# Side-chain swaps in a nanobody against the molybdopterin synthase sulfur carrier subunit

The target is a bacterial molybdopterin synthase sulfur carrier subunit: MADVVIPIEVAKSFCEGKTDHTVGGDNIRDLVKELCKLYPGIDVRLNQGLAVAIDGEIFQDWLLEEVGPSSQVNFIPAIEGG

The starting binder is a nanobody: QVQLQESGGGLVQAGGSLRLSCAASGSVSSDDGMGWYRQAPGKQREFVAISIGSIEAYAGSVKGRFTISRDNAKNTVYLQMNSLEPEDTAVYYCNVLQDYTHYWGQGTQVTVSA

Predicted starting complex, target first:
Amino acid sequence: MADVVIPIEVAKSFCEGKTDHTVGGDNIRDLVKELCKLYPGIDVRLNQGLAVAIDGEIFQDWLLEEVGPSSQVNFIPAIEGG
Amino acid sequence: QVQLQESGGGLVQAGGSLRLSCAASGSVSSDDGMGWYRQAPGKQREFVAISIGSIEAYAGSVKGRFTISRDNAKNTVYLQMNSLEPEDTAVYYCNVLQDYTHYWGQGTQVTVSA
């Protein structure tokens, strides 16, 4: 199970403001699938303009990045210079 | 609108340390991102570190050597750079990320000599 944090604006739109979730999976794609079961359509939004921090390391190309059983996963706005 | 001022850059020997500071003017909350990017000659600007909410995250190339910290009362972000290598030579830019918009400082030069 990983701890997944959703940006507040996404959480307001899909999760009634709940930012912190615990979901199962071995990579970010699995985590997003579990979130989508709870919040239909969130997968489309999470794939738009976001990067992911996994245990303090940022990834721009994150979908298949592996996660551990205690990983902290944070979706944040894209970190590329604008 | 956010205005940013970096300080703390300079010349240092390999293995040394520097601490960068960036003060923001204007309205910046703890939920906004404050962070650092860098640009070496002939390369694209690359991400270094960000503090956003309770999150601190790093590029893999600096993780374990650089530490970001933040003083929200002063609207100031810091980058402690340890174990510096010549490859860390770049202009370091302060960045504020607010509502998916990036604001940039002028940059401060860091030069690491062998």

The site combines target strand residues (Leu50, Ala53, Ile58, Asn74, Ile76, Pro77), loops at Asp55–Gly56 and Ala78–Gly81, and the helical residues Glu9 and Arg45. The binder's CDR2 lies along target Gly56–Ile58, its CDR3 covers target Pro77, and its framework aromatics Tyr37, Phe47 and Trp104 meet the target's Ile79–Gly81 stretch. Numbering is sequential along each chain and follows no antibody scheme.

All structures and changes in binding described here come from computation, not measurement. Each mutant is built on and compared with the baseline, the best design up to that point.

## Y100H

In CDR3, Tyr100 hydrogen-bonds to target Arg45 and rests against Leu50 and Pro77. With histidine there, computed binding goes down. The mutant cannot be placed reliably, but the smaller, more polar ring plausibly covers this patch less well.

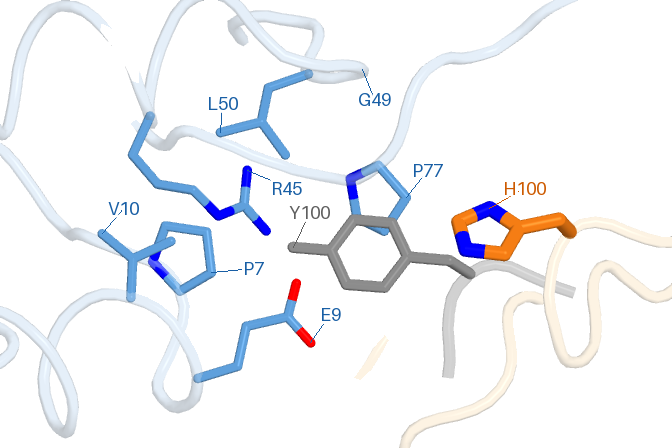
Y100H beside target Arg45, Leu50 and Pro77, with the old side chain gray, the new one orange and target residues blue. Here and below, any dashes link polar atoms that lie close in one sampled model; the text counts only contacts that most of the models share.

## E56V + A57N + Y100W + H102R

Binder Glu56 grazes target Gly56, Ala57 touches target Ile58, Tyr100 reaches target Arg45, and His102 meets target Ala78 and Ile79. The mutant ranks far lower. No dependable structure emerges, and although larger side chains may crowd the interface, no single swap can be blamed.

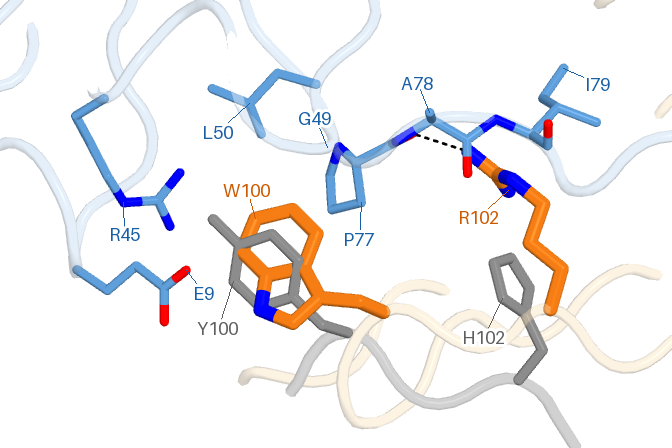
Y100W and H102R with target Arg45, Pro77, Ala78 and Ile79.

## I55Y + Y58G + L97F + Y100F

Binder Ile55 contacts target Asn74, Tyr58 pairs its backbone with target Gly56 and Ile58, and Leu97 and Tyr100 share target Pro77. The predicted loss is large, and the binding geometry is uncertain. Glycine may loosen the paired backbone, while Phe100 lacks the hydroxyl for a side-chain hydrogen bond.

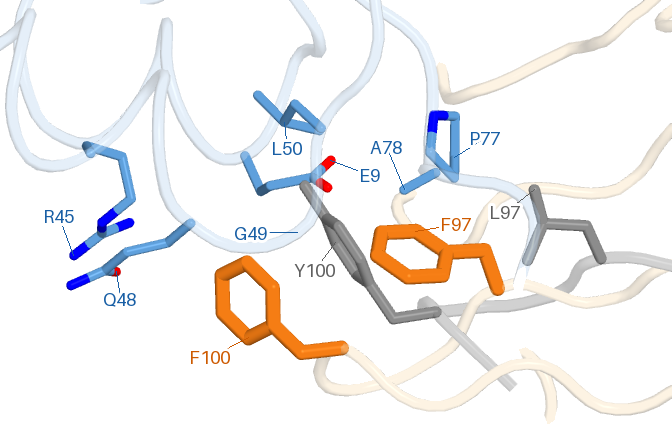
Y100F and L97F near target Arg45, Leu50 and Pro77.

## Y58F

Binder Tyr58 bonds to target Gly56 and Ile58 through its main chain. Removing its hydroxyl leaves computed binding about the same, and the swap is not kept. Phe58 preserves the backbone bonds, suggesting that the hydroxyl is dispensable, and binder His102 adds a contact with target Glu80.

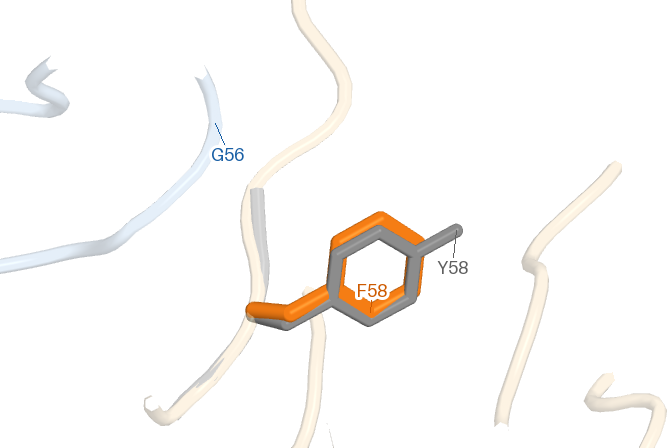
Y58F next to target Gly56.

## H102K

Binder His102 hydrogen-bonds to the backbone of target Ala78 and leans on Ile79. The lysine mutant ranks level with the baseline, which stays. Lys102 lies against target Ile79 and Glu80 and bonds to the Glu80 backbone instead, apparently an even trade.

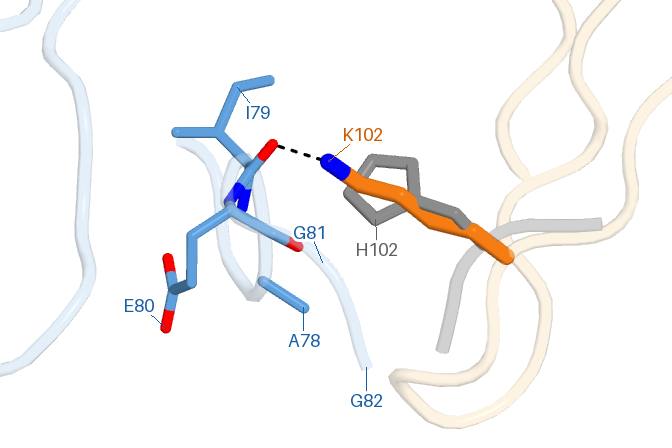
H102K along target Ala78 to Gly82.

## I55V + L97D + Y100F + H102G

Binder Ile55 touches target Asn74, while Leu97, Tyr100 and His102 line the target's Pro77–Ile79 segment. This mutant is expected to be a much weaker binder. Its contacts are unresolved, but a charge beside nonpolar Pro77 and the loss of hydrogen-bonding side chains could both be costly.

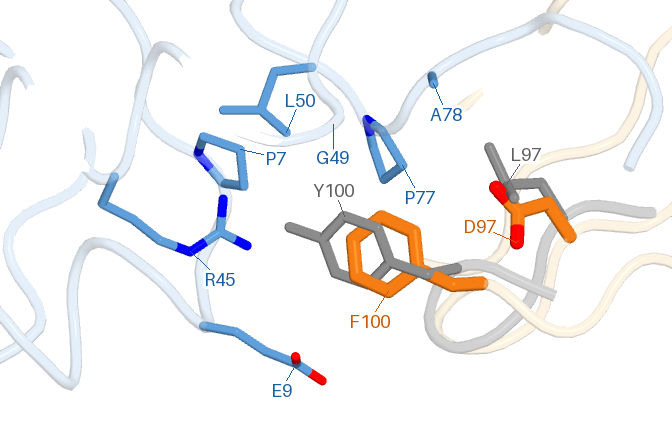
Y100F and L97D, laid onto the earlier design's pose, near target Arg45, Leu50 and Pro77.

## G53S

Gly53 in CDR2 has no lasting contact with the target. Serine brings neither predicted gain nor loss and is not retained. It too stays clear of the target, which probably explains the tolerance, although binder Ile52 now settles against target Pro77.

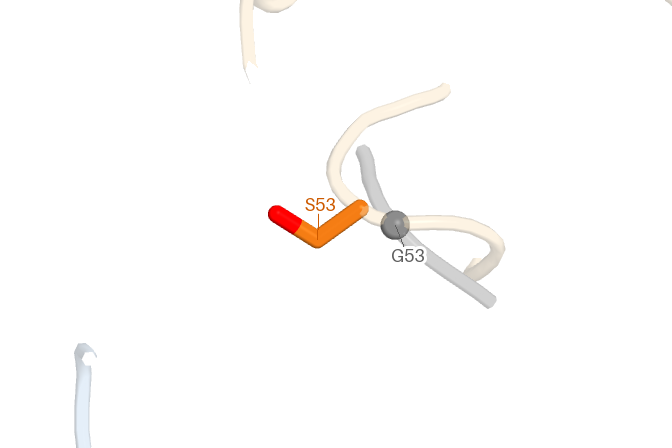
G53S, with no target residue close enough to be drawn.

## L97I

Binder Leu97 sits against target Pro77. Computed binding holds steady with isoleucine, so the starting design remains the baseline. Ile97 keeps the contact, as might be expected of an equally large nonpolar side chain.

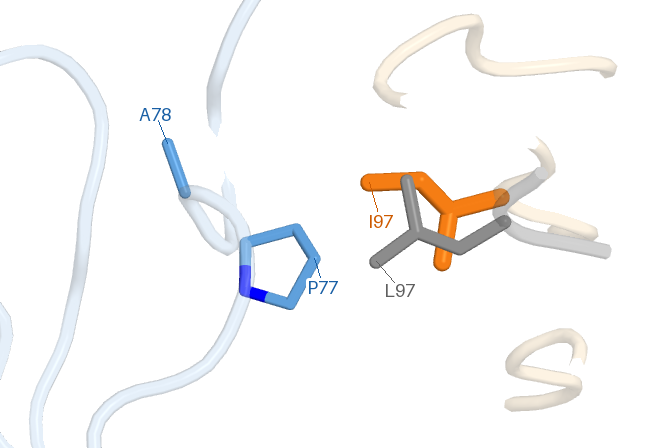
L97I beside target Pro77 and Ala78.

## I52V + A57F + D99A + Y100D

Binder Ile52 brushes target Ile76 and Pro77, Ala57 meets target Ile58, Asp99 has no stable partner, and Tyr100 covers target Leu50 and Pro77. Computed binding goes down sharply, leaving no trustworthy complex. Phenylalanine may be too large at 57, and aspartate probably cannot replace an aromatic ring's packing at 100.

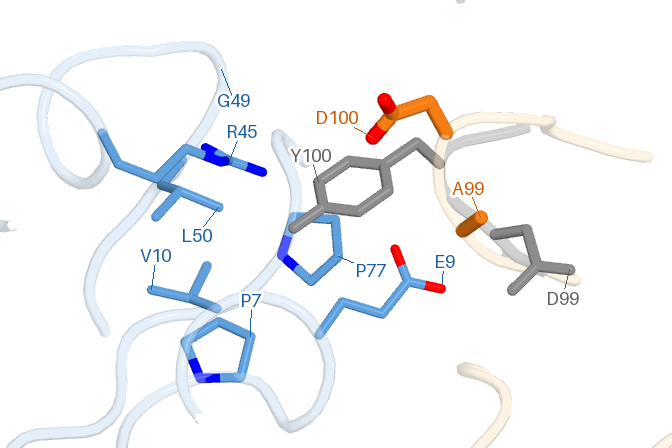
Y100D and D99A, superimposed on the earlier design's pose, with target Glu9, Arg45 and Pro77.

## I50V + I52W + I55Q + Y100W

Binder Ile50 and Ile52 lightly touch target Ile76, Ile55 contacts target Asn74, and Tyr100 bonds to target Arg45. The result is a large predicted loss. With no reliable arrangement to inspect, crowding by the tryptophans is only a possible cause.

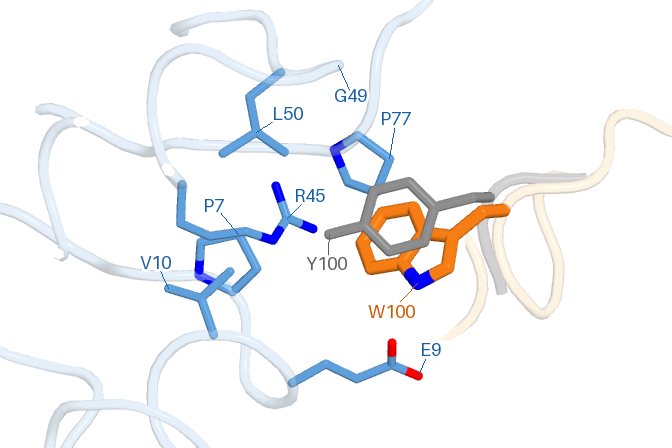
Y100W, placed on the earlier design's pose, among target Arg45, Leu50 and Pro77.

## I55L

In CDR2, Ile55 lies against target Asn74. With leucine, computed binding goes up, and this mutant becomes the baseline. Leu55 reaches target Ala53 as well as Asn74, and binder Ala57 gains contact with target Gly56. Moving the side-chain branch one carbon outward seems to improve the fit against these strands without adding bulk.

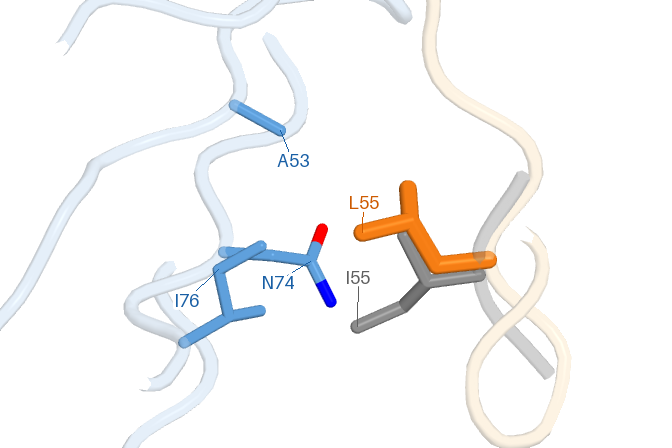
I55L against target Ala53, Asn74 and Ile76.

## I52L + E56N + Y58L + Y100L

Binder Ile52 and Glu56 only skim the target, and Tyr58 supplies backbone pairing. In this baseline, Tyr100 hydrogen-bonds to target Glu9 and Arg45 while covering Leu50 and Pro77. The mutant ranks far below the baseline and has no well-defined placement. Leucine cannot make the polar side-chain bonds of Tyr100, though the other swaps may contribute.

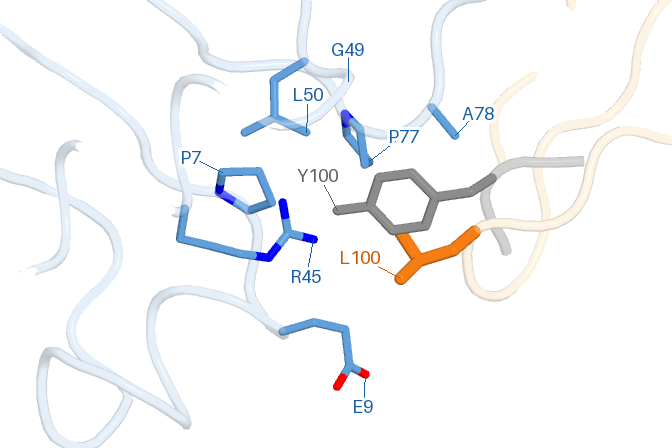
Y100L with target Glu9, Arg45, Leu50 and Pro77.

## Y100R

Binder Tyr100, which bridges target Glu9 and Arg45, becomes arginine. A weaker binder is expected. Arg100 forms a salt bridge with target Glu9, but sits near the likewise positive Arg45 and gives up the Leu50 and Pro77 contacts. Repulsion and lost packing probably outweigh the new charge pair.

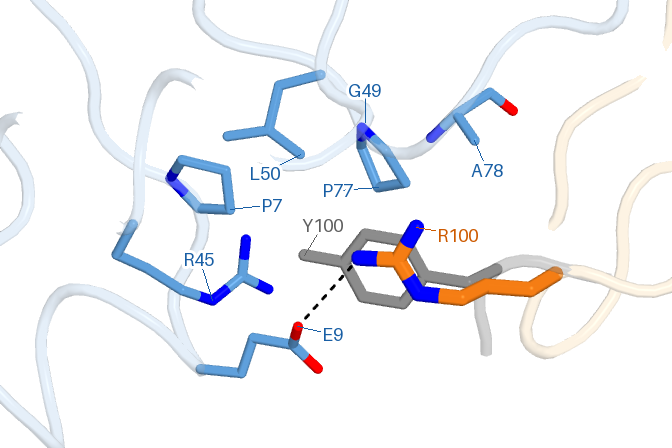
Y100R near target Glu9 and Arg45.

## Y58L

Leucine replaces binder Tyr58, whose main chain pairs with target Gly56 and Ile58. This swap brings a predicted loss. The backbone bonds persist, so the contacts do not explain it. Since phenylalanine is tolerated, an aromatic ring may help support the binder's own structure here.

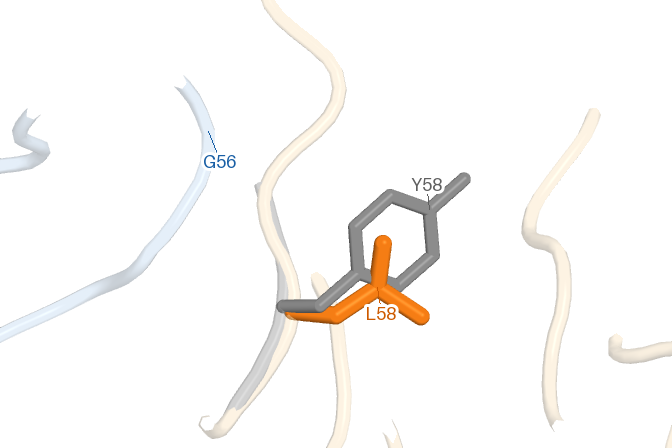
Y58L next to target Gly56.

## A57R

Binder Ala57 nestles against target Gly56 and Ile58. Arginine sends computed binding far down, and no credible complex results. The neighbouring backbones approach closely enough to hydrogen-bond, so there is probably little room for a long, charged side chain.

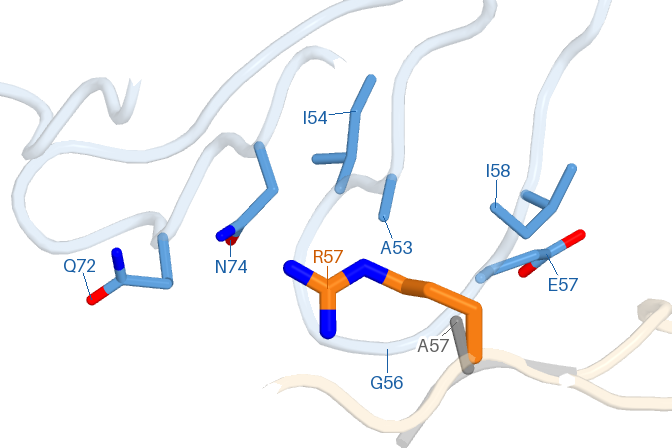
A57R, laid onto the earlier design's pose, among target Ala53, Gly56, Ile58 and Asn74.

## S54T + Y58F + A59V + H102K

Binder Ser54 and Ala59 lack persistent target contacts, Tyr58 pairs with the target backbone, and His102 engages target Ala78 and Ile79. Together the swaps give a predicted gain, and all pass into the new baseline.

Thr54 stays clear of the target, Phe58 keeps the pairing, and Val59 just reaches target Ile58. Lys102 bonds to the backbones of target Ala78 and Glu80, while framework Tyr37 and the binder's own Arg45 gain contact with target Gly81. A closer hold on this loop may explain the gain. Y58F and H102K are each neutral alone in the starting design, however, and no one swap can take the credit.

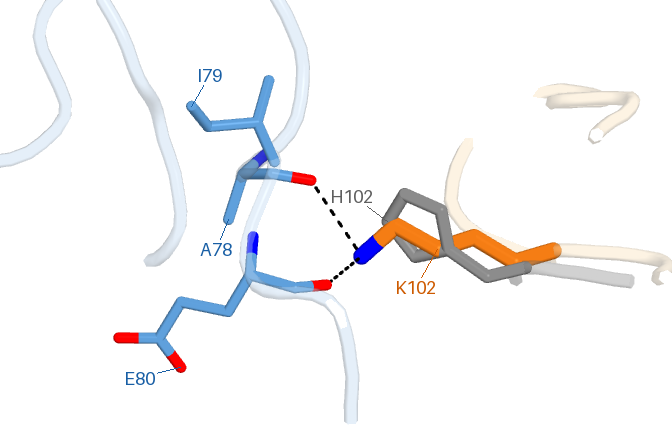
H102K beside target Ala78, Ile79 and Glu80.

## L55I + F58Y + L97I + K102H

Binder Leu55 touches target Ala53 and Asn74, Phe58 provides backbone pairing, Leu97 meets target Pro77, and Lys102 bonds to target Ala78 and Glu80. The mutant ranks much lower.

The backbone pairing survives, but Ile55 trades target Ala53 for Ile76, Ile97 shifts to target Ala78, and His102 retains only the Ala78 bond. Binder Tyr37 and Arg45 lose target Gly81, and new packing by binder Ile50 and Ile52 evidently does not compensate. Conservative swaps seem able to add up to a substantial disturbance.

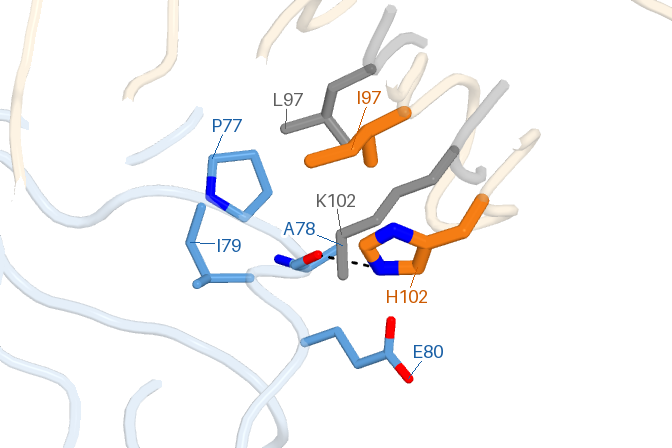
K102H and L97I along target Pro77 to Glu80.

## F58P

Binder Phe58 makes main-chain hydrogen bonds with target Gly56 and Ile58. Proline produces a large predicted loss, with no convincing binding mode. It lacks an amide hydrogen and restricts the backbone, so it probably breaks the pairing.

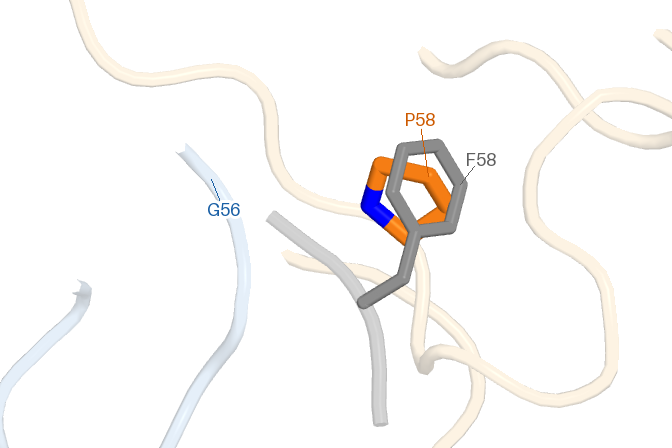
F58P next to target Gly56.

## The design carrying S54T + I55L + Y58F + A59V + H102K

The best design overall is: QVQLQESGGGLVQAGGSLRLSCAASGSVSSDDGMGWYRQAPGKQREFVAISIGTLEAFVGSVKGRFTISRDNAKNTVYLQMNSLEPEDTAVYYCNVLQDYTKYWGQGTQVTVSA

It ranks far higher than the start, although its predicted interface carries only moderate confidence.

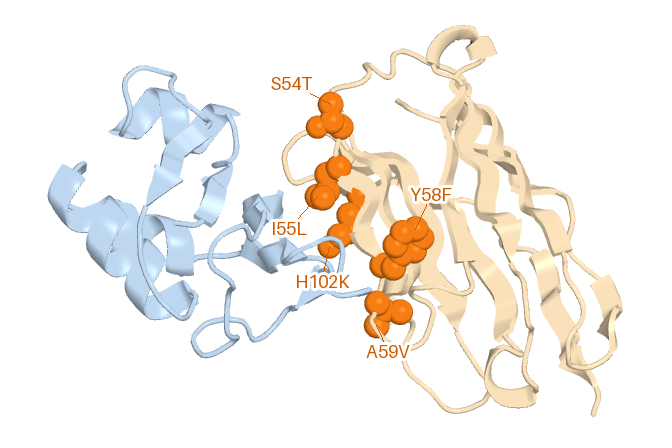
The whole final complex, with the target pale blue, the binder pale orange and the side chains that differ from the start as orange spheres.

## What the target wants from a binder

In CDR2, the predictions favor leucine at 55 against target Ala53 and Asn74, a small residue at 57, and an aromatic residue at 58 whose backbone pairs with target Gly56 and Ile58. In CDR3, they favor an aliphatic residue at 97 over target Pro77, and tyrosine at 100, which combines packing on target Leu50 and Pro77 with hydrogen bonds to Glu9 and Arg45. Lysine at 102 suits the backbone of the target's Ala78–Glu80 loop, though it accompanies a predicted gain only alongside other swaps.

The framework, never varied here, completes the modelled interface. Binder Tyr37, Arg45, Phe47 and Trp104 hold the target's Ile79–Gly81 stretch, and binder Lys63 bonds to the backbone of target Asp55.

The predictions disfavor arginine at 57, leucine or proline at 58, and replacing Tyr100, since every mutant lacking it ranks lower. They also suggest that a swap found neutral alone should be assessed again in combination.